The target is a DUF1801 domain-containing protein from Bacteroidota.

Target sequence: MRTSVTSIDQYIAACERGIQPKLRELREIIKKAAPKSTETISYGMPAFREGKVLVYFAACKNHIGLYPTGTGVAAFANELEGFTFTKGSIHLPLDQPLPKKLITQIVKYRAAWEREQQALKTAKKAALKISSKKKLTTKK

Starting minibinder sequence: MDEFERRRAEARRRRRREIVRLAQDLVEDDDFDVDEALRRMRGPNSDRDRFFLRVLRRMLRRRRRARR

The two are predicted to dock like this:
């Protein structure tokens, strides 16, 4: 029988019972760090979005995977000393407390980054529209 | 091709590269259950979901061959 997960509640409920409290804790840390974000499921994983995805997370066998994209990892490489991480992933060991302060900083950084990129995109679009109007006016 | 179309094409390419990086991080994590992830994504999906699944499956096949 085919069963797709459409909410973070459903995702957590389908995980091993022992990991569920830590997944709920992570969800709450992210929600507090990015209160304007919306919850979704993306690529089969919990995700938080403000226009773009800020962060995904997934239950793994021996850790929770946190995927704040490359910008979210690169900005905190020094603070990630002692963690297993790649260019786009951070492993949160199940046998350790969640690093609440660090996760909060990463998520807030991601949210600020995406808001800045959206503002730049909007400004460029407006500037191109003004430039097109000036070209038409000067050709008269 | 005008400037808006060029910028839209570049944005699509950046998004695809981001999807590829995520898929790679997931496949290279031995503790990530790729088969479970594939089961969760069965059914109708967006173009992004279909591209992600295609990339994920290709990387998994490569990794399984390399381990032989």
């Amino acid at each position: 029988m085919r069963t797709s997960v459409t909410s973070i509640d459903q995702y957590i409920a389908a995980c091993e019972r022992g990991i569920q409290p830590k997944l709920r804790e992570l969800r709450e840390i992210i929600k507090k760090a990015a209160p304007k974000s919306t919850e979704t499921i993306s690529y089969g994983m919990p995700a938080f979005r403000e226009g773009k995805v800020l962060v995904y997370f997934a239950a793994c066998k021996n850790h929770i995977g946190l995927y704040p994209t490359g910008t979210g990892v690169a900005a905190f490489a020094n603070e990630l000393e002692g963690f297993t991480f790649t260019k786009g992933s951070i492993h949160l060991p199940l046998d350790q407390p969640l690093p609440k302060k660090l996760i909060t900083q990463i998520v807030k950084y991601r949210a600020a980054w995406e808001r800045e990129q959206q503002a730049l995109k909007t400004a460029k679009k407006a500037a191109l529209k003004i430039s097109s109007k000036k070209k038409l006016t000067t050709k008269k | 091709m005008d400037e808006f179309e060029r910028r839209r094409a570049e944005a699509r390419r950046r998004r695809r590269r981001e999807i590829v990086r995520l898929a790679q991080d997931l496949v290279e994590d031995d503790d990530f259950d790729v088969d479970e992830a594939l089961r969760r994504m069965r059914g109708p999906n967006s173009d992004r979901d279909r591209f992600f699944l295609r990339v994920l499956r290709r990387m998994l096949r490569r990794r399984r061959r390399a381990r032989r």

All structures and binding effects described here are predicted by computation, not measured in a laboratory.

What happens when the starting binder, our first incumbent (the best design so far), receives Leu22Met, Asp25Gly, Arg42Thr and Gly43Leu? In its first helix, Leu22 packs against target Tyr43, Met45, Tyr56 and Tyr67, while Asp25 hydrogen-bonds to target Thr86 and rests on Gly88 and Ser89. The binder's loop residues Arg42 and Gly43 lie by target Arg2.

Result: The candidate is predicted to bind much more weakly and is dropped. Met22 misses target Met45, Gly25 loses the hydrogen bond, Thr42 meets target Ser4, and Leu43 finds no steady partner. The helix losses are plausible causes, though no replacement is isolated.

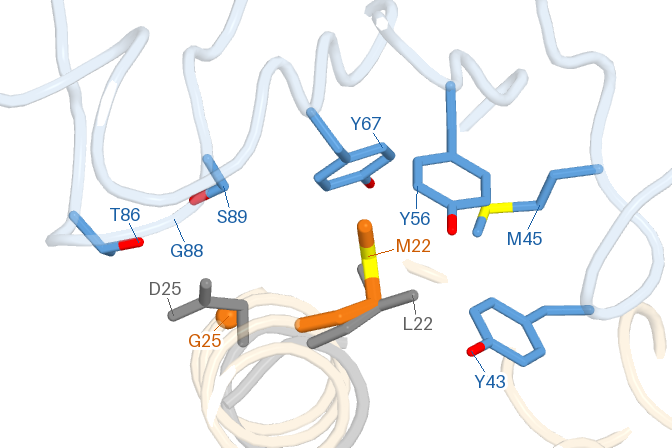
Leu22Met and Asp25Gly with target Tyr43, Met45, Tyr56, Tyr67 and Thr86; old side chains are gray, new ones orange and target residues blue. In every panel, a dashed line is a polar contact in that particular model; only those that persist from model to model count as bonds in the text.

How does Asp25Pro fare alone? It replaces the helix residue that hydrogen-bonds to target Thr86.

Result: The modelled interaction gets weaker, so the incumbent stays. Pro25 still touches target Gly88 and Ser89, but the bond is gone, the binder shifts, and its Leu22 leaves target Tyr67. Proline cannot stand in for a carboxylate and may also strain the helix.

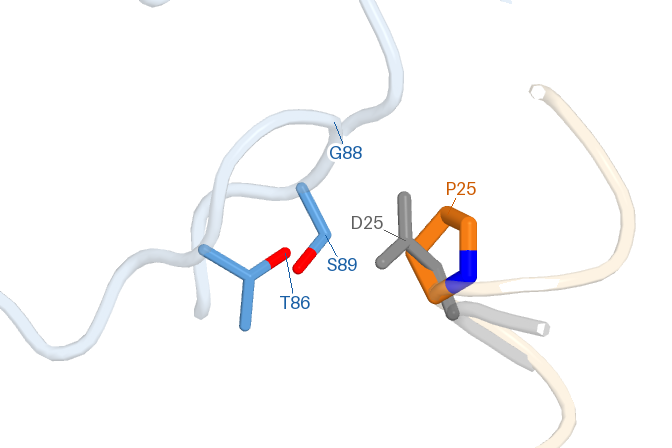
Asp25Pro beside target Thr86, Gly88 and Ser89.

What about Arg7Lys, Asp25Leu, Leu26Lys and Phe52Leu together? Binder Arg7 grazes target Lys124, Asp25 bonds to target Thr86, Leu26 lies against target Met45 and Tyr67, and Phe52, in the third helix, against target Tyr43.

Result: The set is predicted to be strongly deleterious and is discarded. Lys7, Lys26 and Leu52 make no lasting contact. The binder moves, with Leu25 taking over target Met45 and Tyr67 and Leu22 losing most of its partners. A charge probably suits this hydrophobic patch poorly, but the blame cannot be assigned to Lys26 alone.

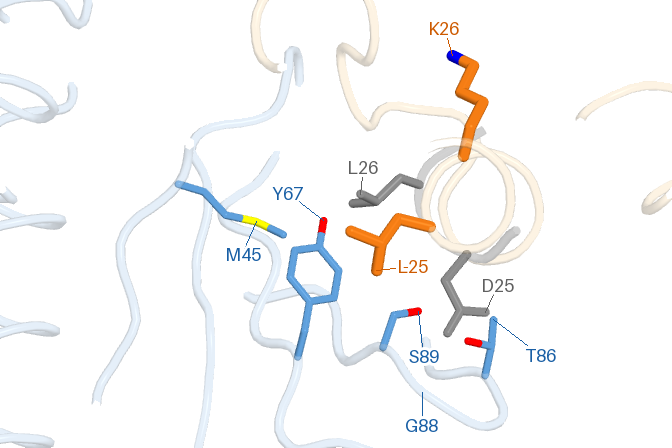
Asp25Leu and Leu26Lys near target Met45, Tyr67 and Thr86.

What follows from combining Met1Pro, Ala9Gly, Asp25Pro and Arg48Ala? Binder Met1 and Ala9 have no steady target contact, Asp25 bonds to target Thr86, and Arg48, in the third helix, sits near the like charge of target Arg49.

Result: Predicted binding is weaker, and nothing is kept. Pro1 and Gly9 stay out of contact. Ala48 removes the charge pairing and brushes target Tyr43, but Pro25 again lacks the hydrogen bond and could account for the decline by itself.

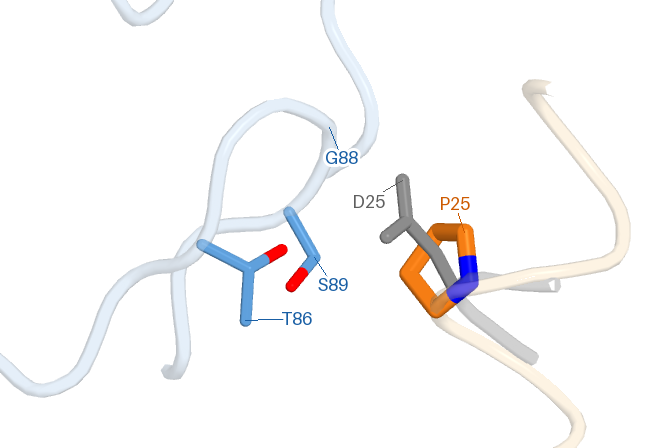
Asp25Pro with target Thr86, Gly88 and Ser89.

What does Leu22Val do? The binder's leucine touches target Tyr43, Met45, Tyr56 and Tyr67.

Result: The modelled interaction gets far weaker, and leucine stays. Val22 reaches only target Tyr43 and Tyr56; the binder shifts, and its Asp25 loses target Thr86. The shorter, branched side chain seems unable to span the patch.

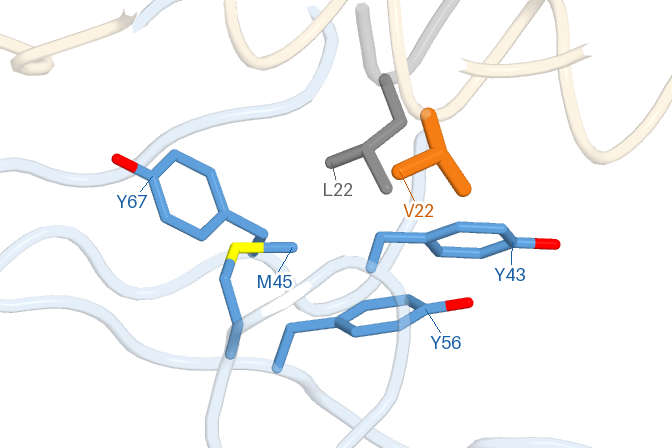
Leu22Val among target Tyr43, Met45, Tyr56 and Tyr67.

How does the binder respond to Arg7Met? This arginine, in the N-terminal loop, makes only glancing contact with target Lys124.

Result: The candidate is predicted to bind more tightly and becomes the incumbent. Met7 packs against target Lys124 and Lys125. A neutral, flexible side chain can probably lie along the lysines' hydrocarbon stems without the repulsion an arginine brings.

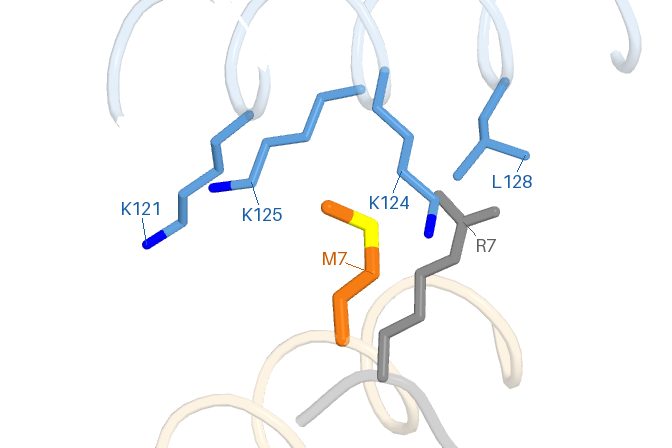
Arg7Met near target Lys121, Lys124, Lys125 and Leu128.

What is the effect of Asp25Pro with Met7 in place? Binder Asp25 now hydrogen-bonds to both target Thr86 and the backbone of Gly88, and touches Ser89.

Result: The replacement is again predicted to be deleterious and is rejected. Pro25 retains only its packing on target Gly88, which supports the inference that the aspartate's hydrogen bonds matter.

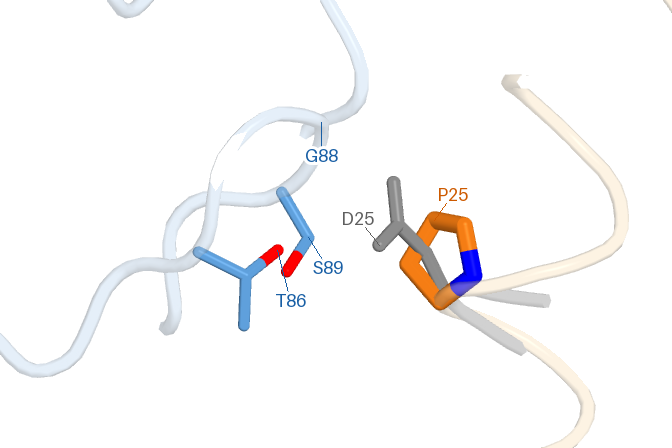
Asp25Pro next to target Thr86, Gly88 and Ser89.

Does Arg39Val change anything? The arginine, in the binder's second helix, just brushes target Thr3.

Result: It is predicted to be neutral, so Arg39 remains. Val39 packs against target Thr3, but this small contact apparently adds little.

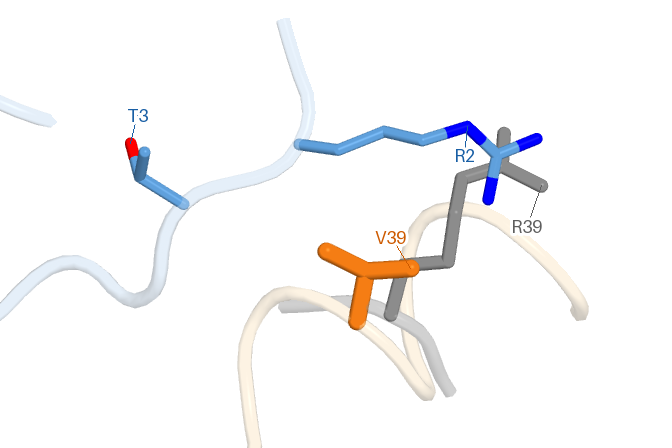
Arg39Val near target Arg2 and Thr3.

How does Leu26Phe compare with the incumbent? The leucine, in the binder's first helix, rests on target Met45 and Tyr67.

Result: Much weaker binding is predicted, and the leucine is retained. Phe26 touches the same partners, but contacts change elsewhere: binder Asp29 gains a bond to target Tyr67, while binder Phe4 and Met7 lose packing near the target's C-terminus. The rigid ring may be too bulky to let the helix sit as before.

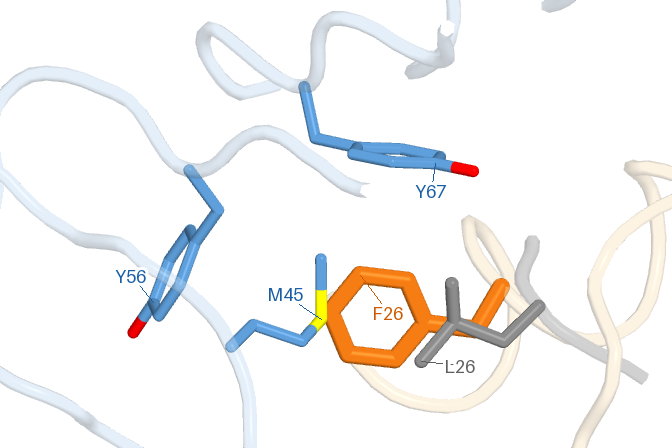
Leu26Phe with target Met45, Tyr56 and Tyr67.

What comes of Phe4Gln? This ring in the binder's N-terminal loop packs against target Lys125, Leu128 and Lys129.

Result: Predicted binding is about the same, and the incumbent stands. Gln4 only skims target Lys125, which binder Met7 no longer packs against. The ring's contacts therefore seem dispensable.

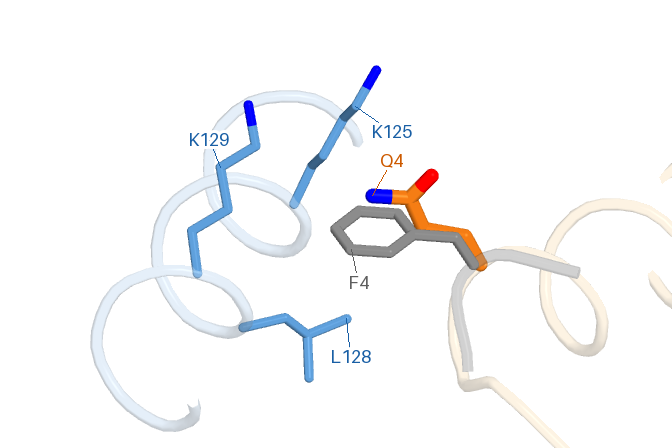
Phe4Gln near target Lys125, Leu128 and Lys129.

And Glu28Ala? The glutamate sits in the binder's first helix with no steady target partner.

Result: The modelled interaction is essentially unchanged, and Glu28 stays. Alanine makes no contact either, as fits a position outside the interface.

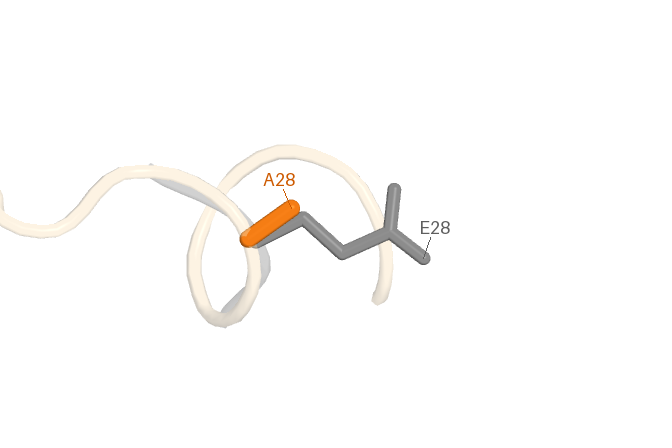
Glu28Ala, with no target residue close enough to draw.

What do Phe4Tyr, Phe32Met, Met41Gln and Phe52Tyr do together? Binder Phe4 lies on target Lys125, Leu128 and Lys129; Phe32, in the loop after the first helix, on target Ala58 and Cys60; and Met41 and Phe52 on target Tyr43.

Result: This candidate is predicted to bind far more weakly and is set aside. Gln41 and Tyr52 keep target Tyr43, Tyr4 makes only light contact, and Met32 has no steady partner. Neighbouring binder Asp31 also loses its packing on target Lys61 and Asn62. Loosening of this loop is a plausible cause, though the replacements are not separated.

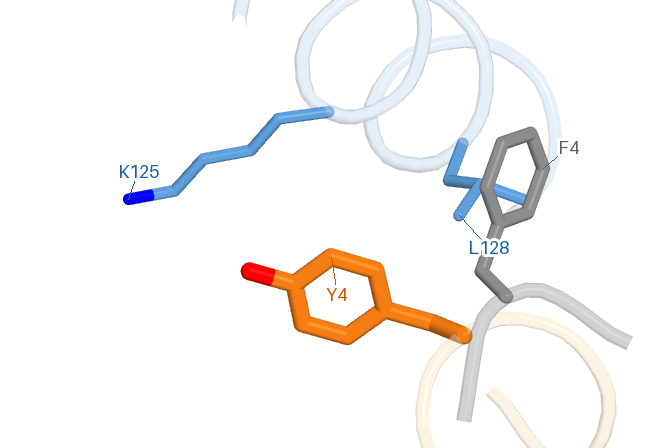
Phe4Tyr near target Lys125 and Leu128, with the old binder laid onto the new pose.

How does Met1Pro behave alone? The binder's first residue grazes target Ser132.

Result: The change is predicted to be neutral and is not adopted. Pro1 has no lasting contact, and there was apparently little to lose.

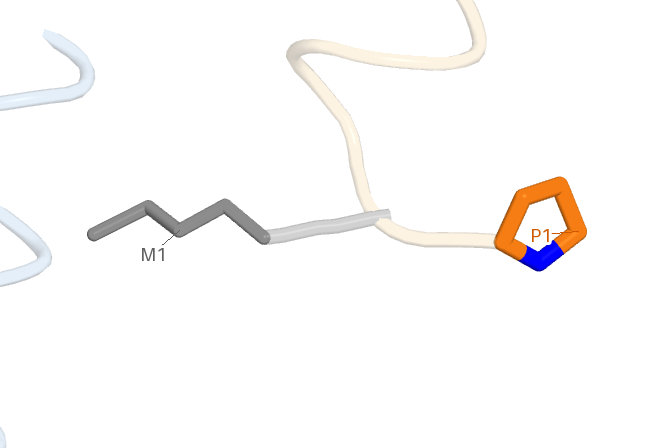
Met1Pro, with the old binder laid onto the new pose and no target residue near enough to draw.

What happens with Phe32Gln? The binder's ring covers target Ala58 and Cys60.

Result: The modelled interaction gets much weaker, so Phe32 remains. Gln32 keeps target Cys60 and hydrogen-bonds to Tyr67, but leaves Ala58. Binder Leu22 loses target Tyr67, and binder Asp25 loses target Thr86. Since methionine also failed to hold this spot, a broad hydrophobic ring probably fits it best and helps position the adjoining helix.

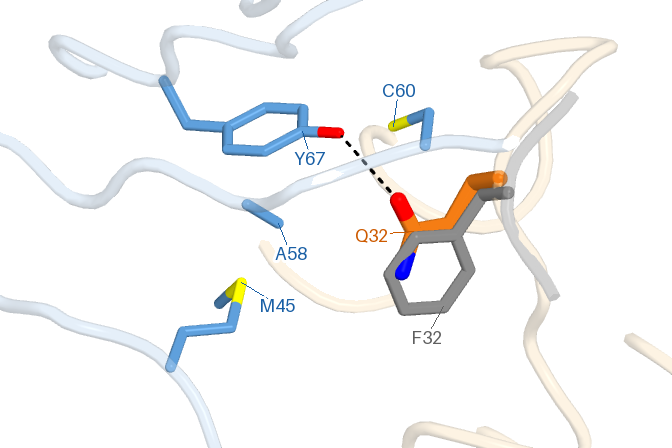
Phe32Gln among target Met45, Ala58, Cys60 and Tyr67.

How do Phe4Tyr, Asp25Phe, Asp31Ser and Arg39Lys fare as a group? Binder Phe4 packs near the target's C-terminus, Asp25 bonds to target Thr86 and Gly88, and Arg39 skims target Thr3. In the binder's loop, Asp31 makes a backbone hydrogen bond with target Lys61 and further bonds to Asn62 and His63.

Result: The group is predicted to be highly deleterious and is dropped. Phe25 packs on target Thr69, Gly70, Lys87 and Gly88 without hydrogen bonding, and Ser31 keeps only the backbone bond. Tyr4 loses contact, and Lys39 grazes target Ser4. Removing both aspartates' side-chain bonds is a likely explanation.

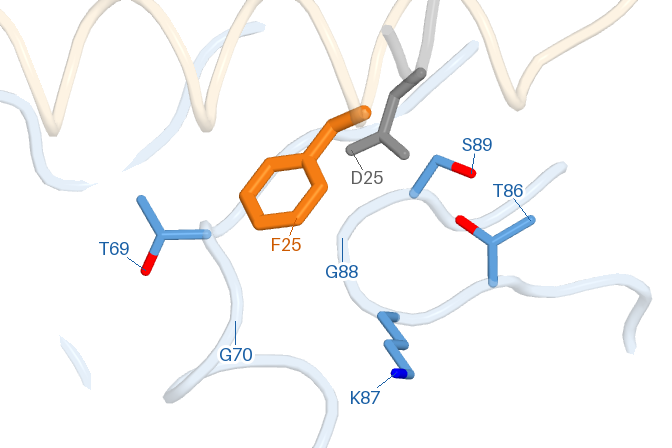
Asp25Phe near target Thr69, Gly70, Thr86, Lys87 and Gly88.

What about Glu3Trp, Leu22Tyr, Asp31Glu and Phe52Leu? Binder Glu3 touches target Leu128, Leu22 sits in the tyrosine-rich patch around target Met45, Asp31 holds target Lys61, Asn62 and His63, and Phe52 rests on target Tyr43.

Result: Binding is predicted to be far weaker, and the incumbent is kept. Trp3 retains target Leu128 and Glu31 preserves the hydrogen bonds, while Leu52 only brushes target Tyr43. Tyr22 keeps target Tyr56 but trades its other partners for Val53 and Thr69. The ring may be too large for leucine's place, although its effect is not isolated.

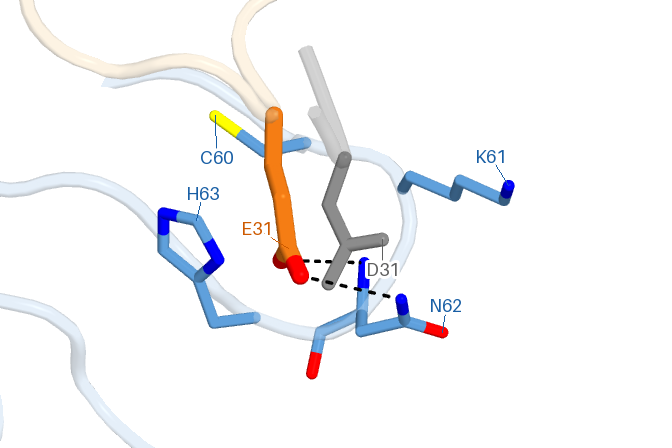
Asp31Glu beside target Cys60, Lys61, Asn62 and His63.

What does Phe4Tyr do by itself? It adds a hydroxyl to the binder ring lying on target Lys125, Leu128 and Lys129.

Result: No appreciable change in binding is predicted, and Phe4 stays. Tyr4 still packs on target Lys125 and Leu128. This suggests that the large losses in the groups containing it came from other replacements.

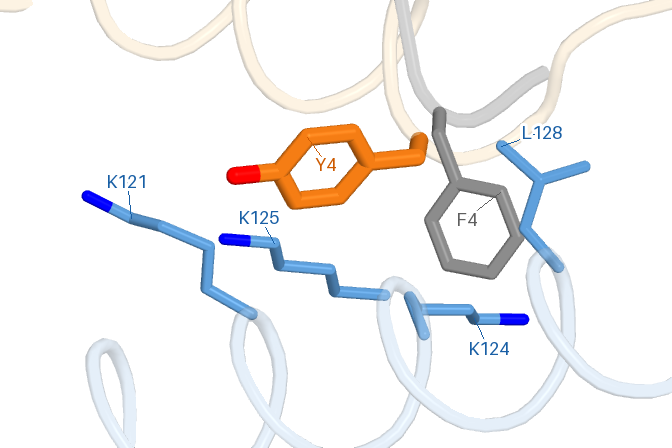
Phe4Tyr near target Lys121, Lys124, Lys125 and Leu128, with the old binder laid onto the new pose.

What is the combined effect of Arg8Thr, Ala11Glu, Ala23Val and Arg48Ala? Binder Arg8, in the N-terminal loop, and Ala11 and Ala23, in the first helix, have no steady target contacts. Arg48 lies near target Arg49, another positive charge.

Result: The combination is predicted to be beneficial, and all four replacements enter the new incumbent. Glu11 forms salt bridges with target Lys52 and Lys121. Thr8 grazes target Lys121, Ala48 grazes target Tyr43, and Val23 makes no contact. The binder's N-terminus rearranges: Glu3 pairs with target Arg49, Met7 packs on target Lys52, and Phe4 leaves target Lys125 and Leu128. Better charge matching is a reasonable explanation, but no single replacement can be credited.

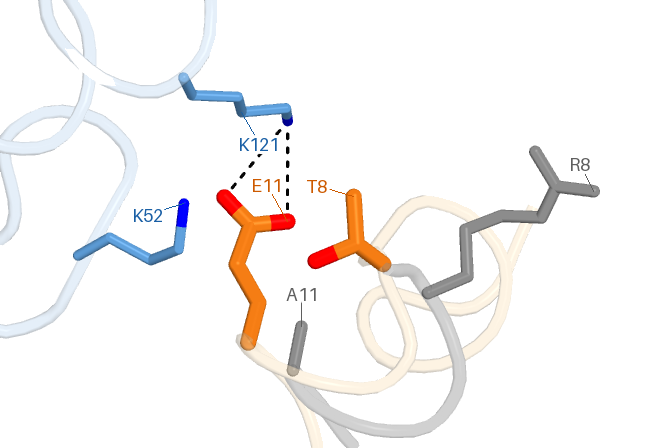
Ala11Glu and Arg8Thr with target Lys52 and Lys121.

How does Met1Pro fare in this incumbent? Binder Met1 now has no steady target contact.

Result: The modelled interaction is about as strong as before, and Met1 remains. Pro1 likewise stays clear of the target, so this position seems to matter little.

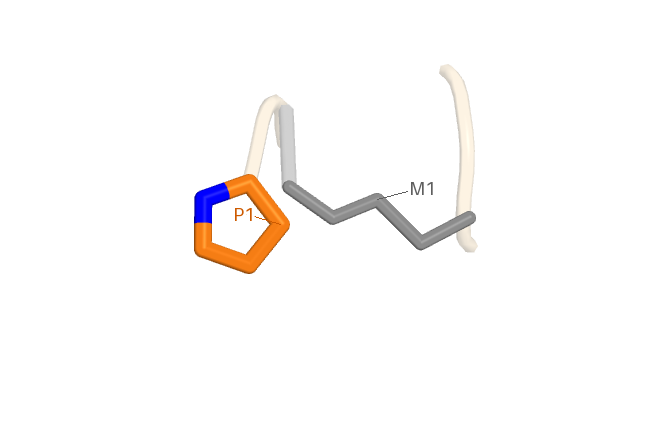
Met1Pro, with no target residue within drawing distance.

The best design overall carries Arg7Met, Arg8Thr, Ala11Glu, Ala23Val and Arg48Ala. It is predicted to bind more tightly than the starting binder, with a confidently modelled interface.

Final sequence: MDEFERMTAEERRRRRREIVRLVQDLVEDDDFDVDEALRRMRGPNSDADRFFLRVLRRMLRRRRRARR

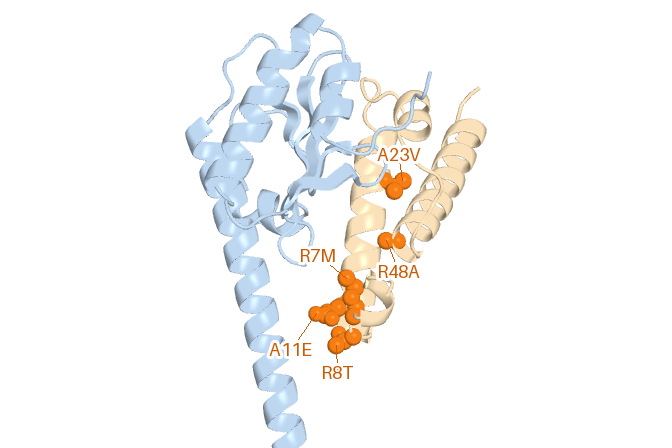
The final complex, with the target pale blue, the binder pale orange and side chains that differ from the start as orange spheres.

For this target, the predictions favor a closely fitted hydrophobic centre: binder Leu22 and Leu26 on the patch formed by target Tyr43, Met45, Tyr56 and Tyr67, and binder Phe32 over target Ala58 and Cys60. Beside it they favor hydrogen-bonding carboxylates, with binder Asp25 facing target Thr86 and Gly88 and, less certainly because it was never changed alone, binder Asp31 facing target Lys61, Asn62 and His63.

Near the target's lysines and Arg49, the predictions favor less positive charge on the binder: methionine at position 7 and, as part of a group, glutamate at 11, threonine at 8 and alanine at 48. Binder positions 1, 4, 28 and 39 tolerate the single replacements tried. The changes to avoid, by these predictions, are shortening Leu22, enlarging Leu26, making Phe32 polar, and trading Asp25 for proline or, probably, any residue lacking its side-chain hydrogen bonds.